# Designing a minibinder against Peptidase M15

The target is Peptidase M15 from Fretibacterium, possibly a single domain of it: MGDLTEHFSRHELACRCGCGLFNARGRLLATLEAIRKAVGKSVHIESGCRCAEKNADIGGKPDSGHLTGEAADIWVEGLSNRDLGVVIKDLHRRKLLPYLRYCYLIRGRTTTRVHVGVDEKPRRGVFGF

The starting binder has 71 residues: QRELDRADAIRLARRARELVGDDENLEDYIELFIHAEHDDIESVAENFVDEVGEENGASEEIRALYEAAAQ

The site centres on target Tyr102 and Tyr104, surrounded by the target's basic Arg50, Lys61, Arg82, Arg101, Arg107 and Arg124. The binder meets it with helices 2 and 3 and the loop between them. All structures and binding outcomes here are computed by structure prediction, not measured. Mutations always refer to the binder, and the starting design is the first lead.

## 1. Positions 31, 32 and 50

Set against the current lead, the variant with Glu31 to Lys, Leu32 to Ile and Asp50 to Gln shows far inferior predicted binding. Lys31 replaces a salt bridge to target Arg101 with a like charge, Ile32 loses target Tyr102, and Gln50 gives up a bridge to target Arg107. The binder docks differently, plausibly because its charges no longer match the site.

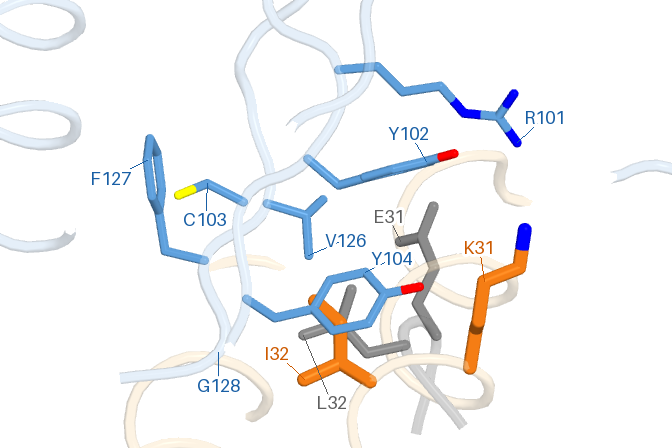
Leu32 to Ile and Glu31 to Lys near target Arg101 and Tyr102, with old side chains gray, new ones orange and target residues blue. Each close-up shows one of several predicted models, with close polar atoms joined by dashes; the text follows the consensus of the predictions, so the two can differ.

## 2. Positions 35, 37, 39 and 47

Given His35 to Arg, Glu37 to Trp, Asp39 to Tyr and Asn47 to Asp, predicted binding drops sharply. No reliable pose emerges. The lead's Glu37 pairs with target Arg50 and hydrogen-bonds to target Ser64 and the Lys61 backbone, a network that a bulky, neutral indole probably cannot sustain.

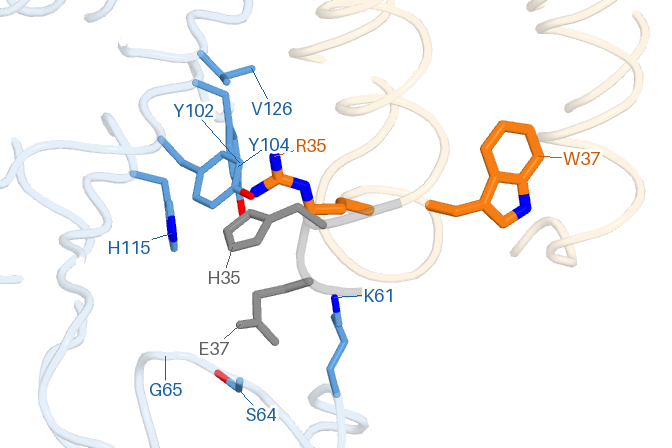
Glu37 to Trp and His35 to Arg, overlaid on the lead's pose near target Lys61 and Tyr102.

## 3. Positions 35, 36, 37 and 47

His35 to Glu, Ala36 to Val, Glu37 to Asp and Asn47 to Asp are together predicted to be highly detrimental. The binder settles differently: Val36 loses target Tyr104, and Asp37 lies against target Arg107 instead of Arg50. New salt bridges, Glu35 to target Lys61 and Asp47 to target Lys89, apparently cannot compensate.

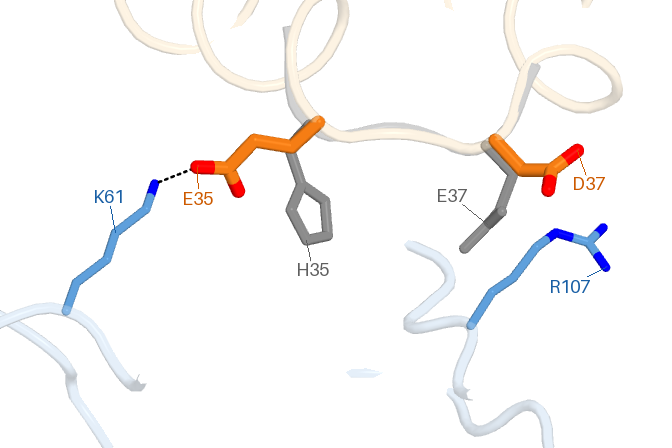
Glu37 to Asp and His35 to Glu near target Lys61 and Arg107, with the old binder overlaid on the new pose.

## 4. Positions 29, 32, 37 and 43

The variant with Tyr29 to Gln, Leu32 to Pro, Glu37 to Trp and Ser43 to Tyr is expected to bind far less tightly than the current lead. Its placement is uncertain. Proline may distort helix 2 just where Leu32 rests on target Tyr102, Tyr104 and Val126, and the loop again loses its acid.

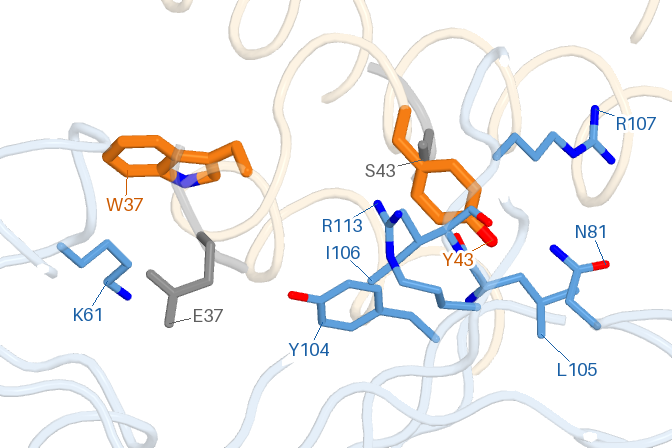
Ser43 to Tyr and Glu37 to Trp, overlaid on the lead's pose near target Lys61 and Arg107.

## 5. Positions 31, 37, 46 and 51

With Glu31 to Leu, Glu37 to Ala, Glu46 to Asp and Glu51 to Lys, computed affinity decreases greatly. In the lead, these glutamates pair with target Arg101, Arg50, Arg107 and Arg82, respectively. No dependable pose remains, plausibly because two charges are removed and another is reversed.

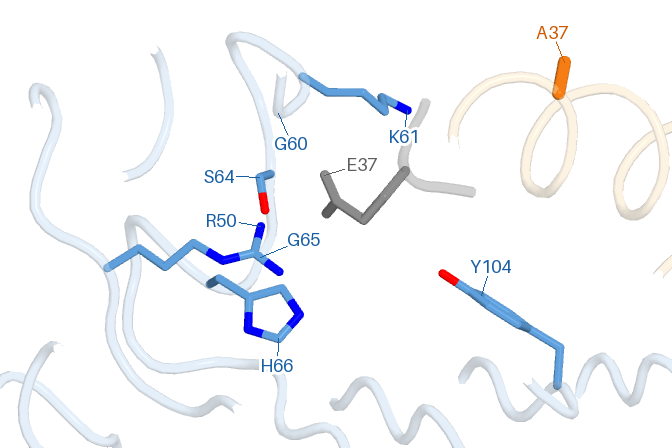
Glu37 to Ala, overlaid on the lead's pose near target Arg50 and Ser64.

## 6. Positions 31, 37, 46 and 51 again

For Glu31 to Thr, Glu37 to Gln, Glu46 to Lys and Glu51 to His, the prediction is strongly unfavorable. The complex is again poorly defined. All the replacements can form hydrogen bonds, which suggests that polarity alone cannot stand in for this group of acids.

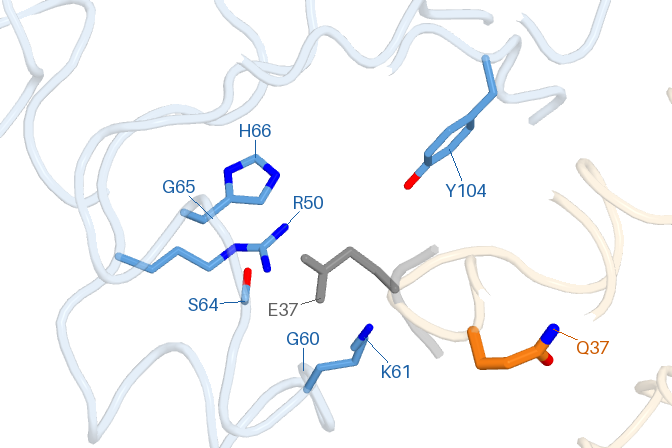
Glu37 to Gln, overlaid on the lead's pose near target Arg50 and Ser64.

## 7. Positions 8, 29 and 46

Compared with the current lead, the variant with Asp8 to Glu, Tyr29 to His and Glu46 to Leu shows superior predicted binding, and becomes the lead. His29 stays against target Gly128 without the former hydrogen bonds, Leu46 touches target Arg107 without a salt bridge, and Glu8 makes no lasting contact. Elsewhere, binder Glu24 gains a bridge to target Arg124, and binder Asp40 no longer sits near target Asp73. These indirect electrostatic gains may outweigh the losses.

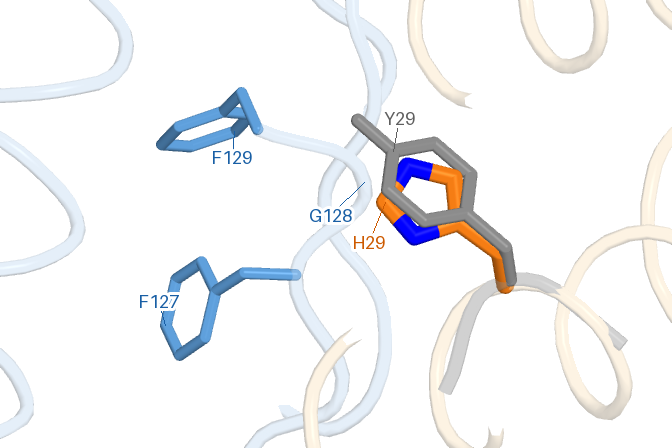
Tyr29 to His beside target Phe127, Gly128 and Phe129.

## 8. Positions 40 and 46

Given Asp40 to Phe and Leu46 to Ile, modelled binding falls steeply. In a changed pose, Phe40 contacts target Leu105 and Ile106 but lacks the hydrogen bond to target Tyr104, while Ile46 loses target Arg107. The small polar side chain at position 40 may help align helix 3.

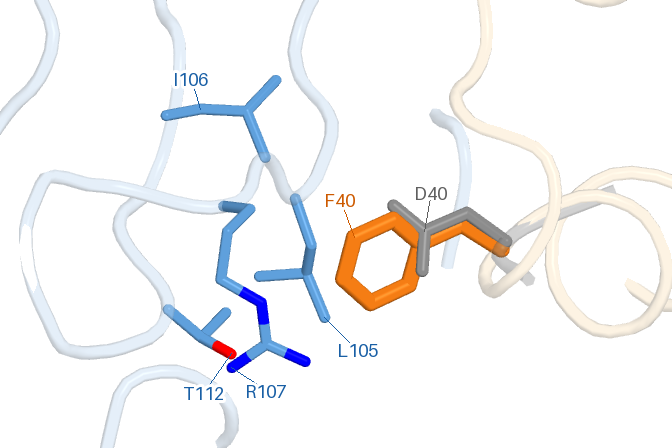
Asp40 to Phe near target Leu105 and Ile106, with the old binder overlaid on the new pose.

## 9. Positions 36, 37 and 38

Ala36 to Gly, Glu37 to Asp and His38 to Asp are jointly predicted to be detrimental. Asp37 retains the bonds to target Arg50, Lys61 and Ser64. However, Gly36 only grazes target Tyr104, Asp38 stops resting on target Lys61, and binder His35 loses its backbone hydrogen bond to that lysine. The cost may therefore come from the neighbours of position 37.

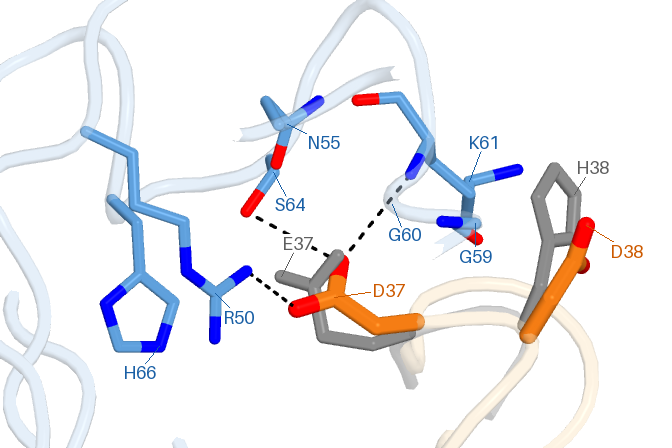
Glu37 to Asp and His38 to Asp near target Arg50, Gly59 and Lys61.

## 10. Positions 29, 31, 36 and 38

With His29 to Tyr, Glu31 to Tyr, Ala36 to Gly and His38 to Asp, the binder is expected to hold far less tightly. Tyr31 still touches target Tyr102 but cannot form the salt bridge to target Arg101. The pose changes, leaving Gly36 and Asp38 without steady partners.

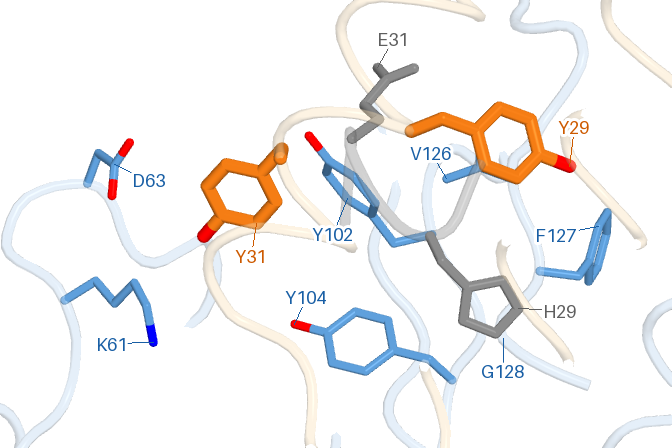
Glu31 to Tyr and His29 to Tyr near target Tyr102 and Val126.

## 11. Positions 24, 32, 36 and 38

After Glu24 to Asp, Leu32 to Phe, Ala36 to Val and His38 to Asp, predicted affinity decreases greatly. The binder cannot be placed with confidence. The lead's Leu32 and Ala36 both lie against target Tyr104, so larger residues may crowd that ring.

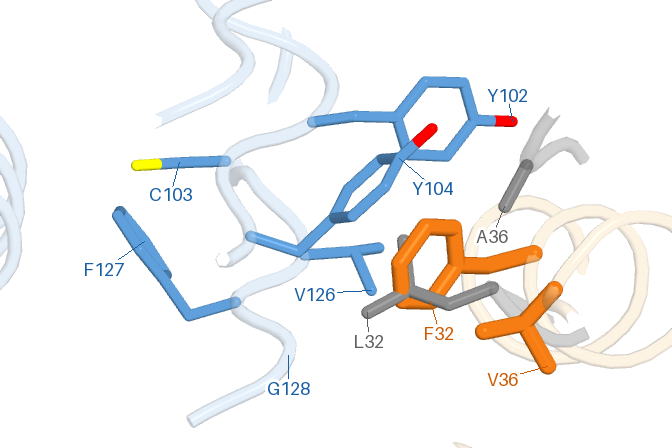
Leu32 to Phe and Ala36 to Val near target Tyr102 and Tyr104.

## 12. Positions 29, 31, 38 and 43

For His29 to Ser, Glu31 to Arg, His38 to Trp and Ser43 to Tyr, the computed effect is strongly unfavorable. Without a trustworthy pose, the causes are inferred: Arg31 may repel target Arg101, and tyrosine may not fit where Ser43 tucks against target Ile106 and Arg107.

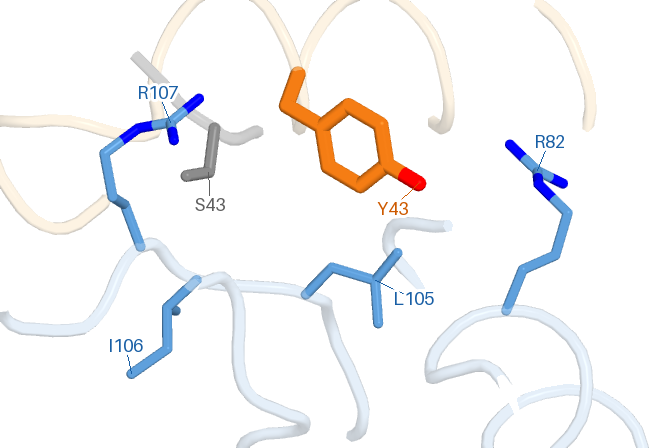
Ser43 to Tyr near target Ile106 and Arg107.

## 13. Positions 25, 38 and 43

Set against the current lead, the variant with Asn25 to Leu, His38 to Trp and Ser43 to Asp shows far inferior predicted binding. Its docking is unresolved. The lead's Ser43 hydrogen-bonds to the backbone of target Arg107, a role that aspartate may fill poorly despite its complementary charge. Trp38 may also crowd target Gly59 and Lys61.

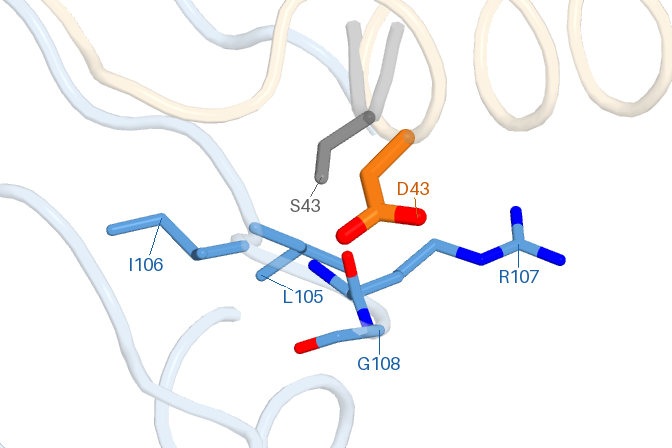
Ser43 to Asp, overlaid on the lead's pose near target Ile106 and Arg107.

## 14. Positions 6, 25, 44 and 50

Given Arg6 to Glu, Asn25 to Met, Val44 to Ile and Asp50 to Glu, predicted binding rises, and all four mutations are carried forward. Glu6 turns a like-charge encounter with target Lys61 into a salt bridge, and the longer Glu50 reaches target Arg82 as well as Arg107. Ile44 stays on target Tyr104, while Met25 only brushes target Phe129. Better charge pairing is a likely reason, though no mutation is tested alone.

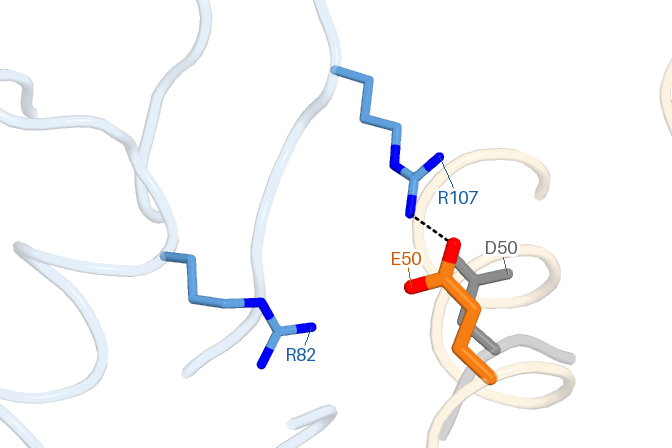
Asp50 to Glu near target Arg82 and Arg107.

## 15. Positions 36, 38, 40 and 47

Ala36 to Trp, His38 to Tyr, Asp40 to Tyr and Asn47 to Leu are together predicted to be highly detrimental. No convincing pose is found. The large rings probably overfill the space around target Tyr104, and leucine cannot reproduce the hydrogen bond from Asn47 to target Arg107.

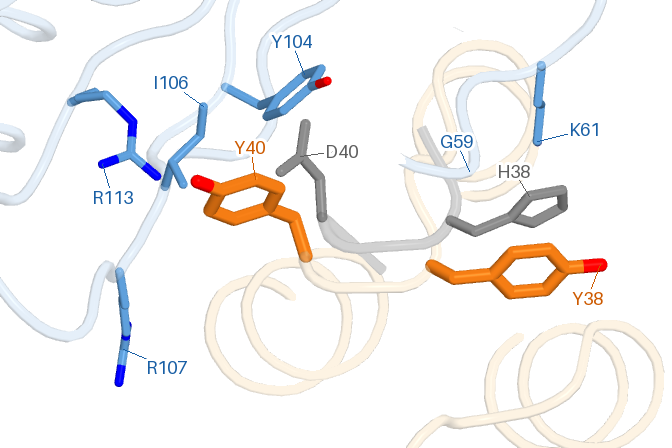
Asp40 to Tyr and His38 to Tyr, overlaid on the lead's pose near target Lys61 and Tyr104.

## 16. Positions 31, 36 and 50

The variant with Glu31 to Tyr, Ala36 to Gly and Glu50 to Asp is expected to bind far less tightly than the current lead. The pose shifts: Tyr31 hydrogen-bonds to target Asp63, Gly36 scarcely reaches target Tyr104, and bridges to target Lys61, Arg82, Arg101, Arg107 and Arg124 disappear. Binder Glu24 finds target Lys121 and Arg123, apparently a poor exchange.

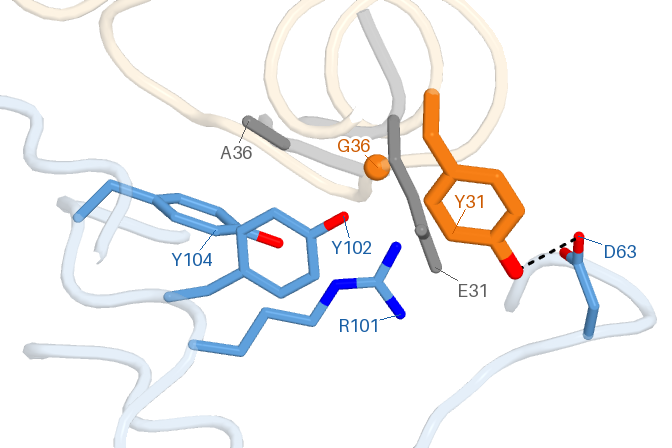
Glu31 to Tyr and Ala36 to Gly near target Asp63 and Tyr104, with the old binder overlaid on the new pose.

## 17. Positions 31, 37, 40 and 50

With Glu31 to Asp, Glu37 to Leu, Asp40 to Ser and Glu50 to Gln, modelled affinity decreases sharply. The binder has no well-defined position, plausibly because target Arg50, Arg82 and Arg107 lose acidic partners. Asp31 keeps its charge but may fall short of target Arg101.

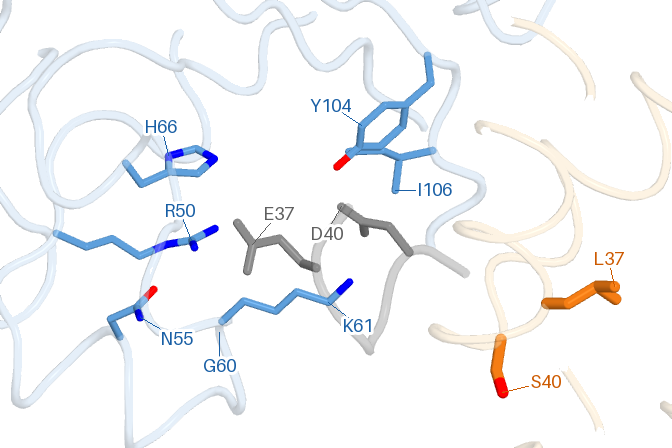
Glu37 to Leu and Asp40 to Ser, overlaid on the lead's pose near target Arg50 and Tyr104.

## 18. Positions 37 and 51

For Glu37 to Asp with Glu51 to Phe, the prediction is favorable, and this variant becomes the current lead. Asp37 preserves the loop's polar network and adds contact with target Gly60. Phe51 trades a salt bridge for packing against target Arg82, Leu105 and Phe129, and binder Met25 now rests on that Phe129 too. The trade may be affordable because binder Glu50 already pairs with target Arg82.

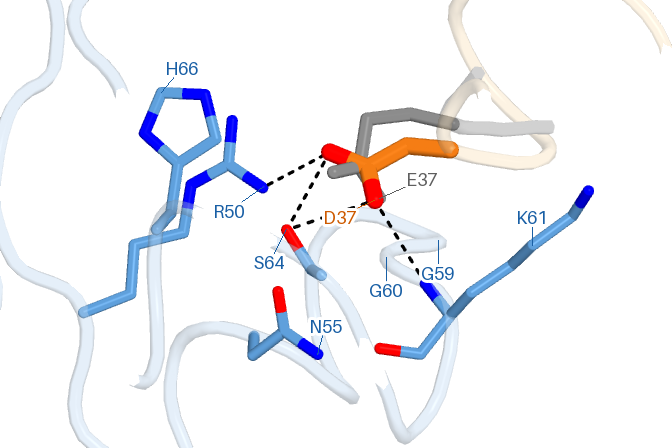
Glu37 to Asp near target Arg50, Gly60, Lys61 and Ser64.

## 19. Positions 28 and 32

Compared with the current lead, the variant with Asp28 to Leu and Leu32 to Glu shows far inferior predicted binding. No reliable complex emerges. Leu28 cannot keep the bridge to target Arg124, and Glu32 would put a charge against target Tyr102, Tyr104 and Val126. Net charge is unchanged, which suggests that where an acid sits is what matters.

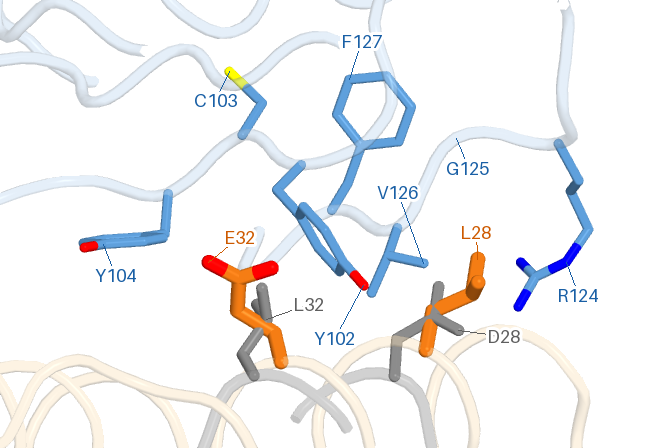
Leu32 to Glu and Asp28 to Leu, overlaid on the lead's pose near target Tyr102, Arg124 and Val126.

## What this target wants

The best design carries the mutations of trials 7, 14 and 18, and is predicted to bind far better than the start: QRELDEAEAIRLARRARELVGDDEMLEDHIELFIHADHDDIESIALNFVEFVGEENGASEEIRALYEAAAQ

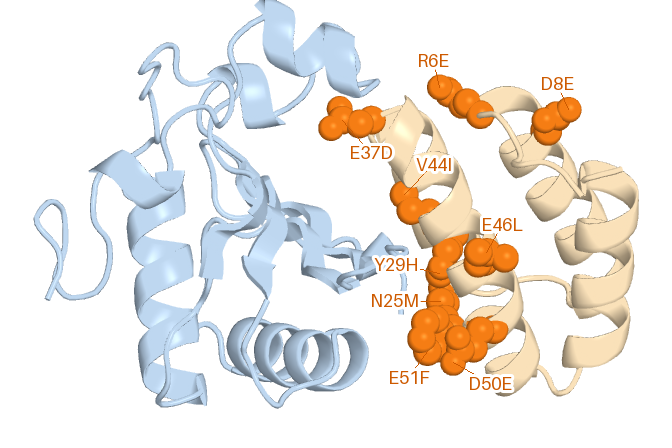
The final complex, with the target pale blue, the binder pale orange and side chains that differ from the start as orange spheres.

The predictions favor acids placed to meet the target's basic residues: binder Glu6 for target Lys61, Glu24 and Asp28 for target Arg124, Glu31 for target Arg101, Asp or Glu at 37 for target Arg50, and Glu50 for target Arg82 and Arg107.

Around target Tyr104, they favor modest nonpolar side chains, namely binder Leu32, Ala36 and Val or Ile at 44, while an aromatic ring suits position 51 beside target Phe129. Binder Asp40, Ser43 and Asn47 supply compact hydrogen-bonding groups, and His38 fits against target Gly59 and Lys61.

Because the mutations come in groups, each single-position preference remains an inference. The predictions consistently disfavor combinations that replace binder Glu31 or Leu32, remove the acid at 37, shrink or enlarge Ala36, or put larger aromatic rings at 38, 40 or 43.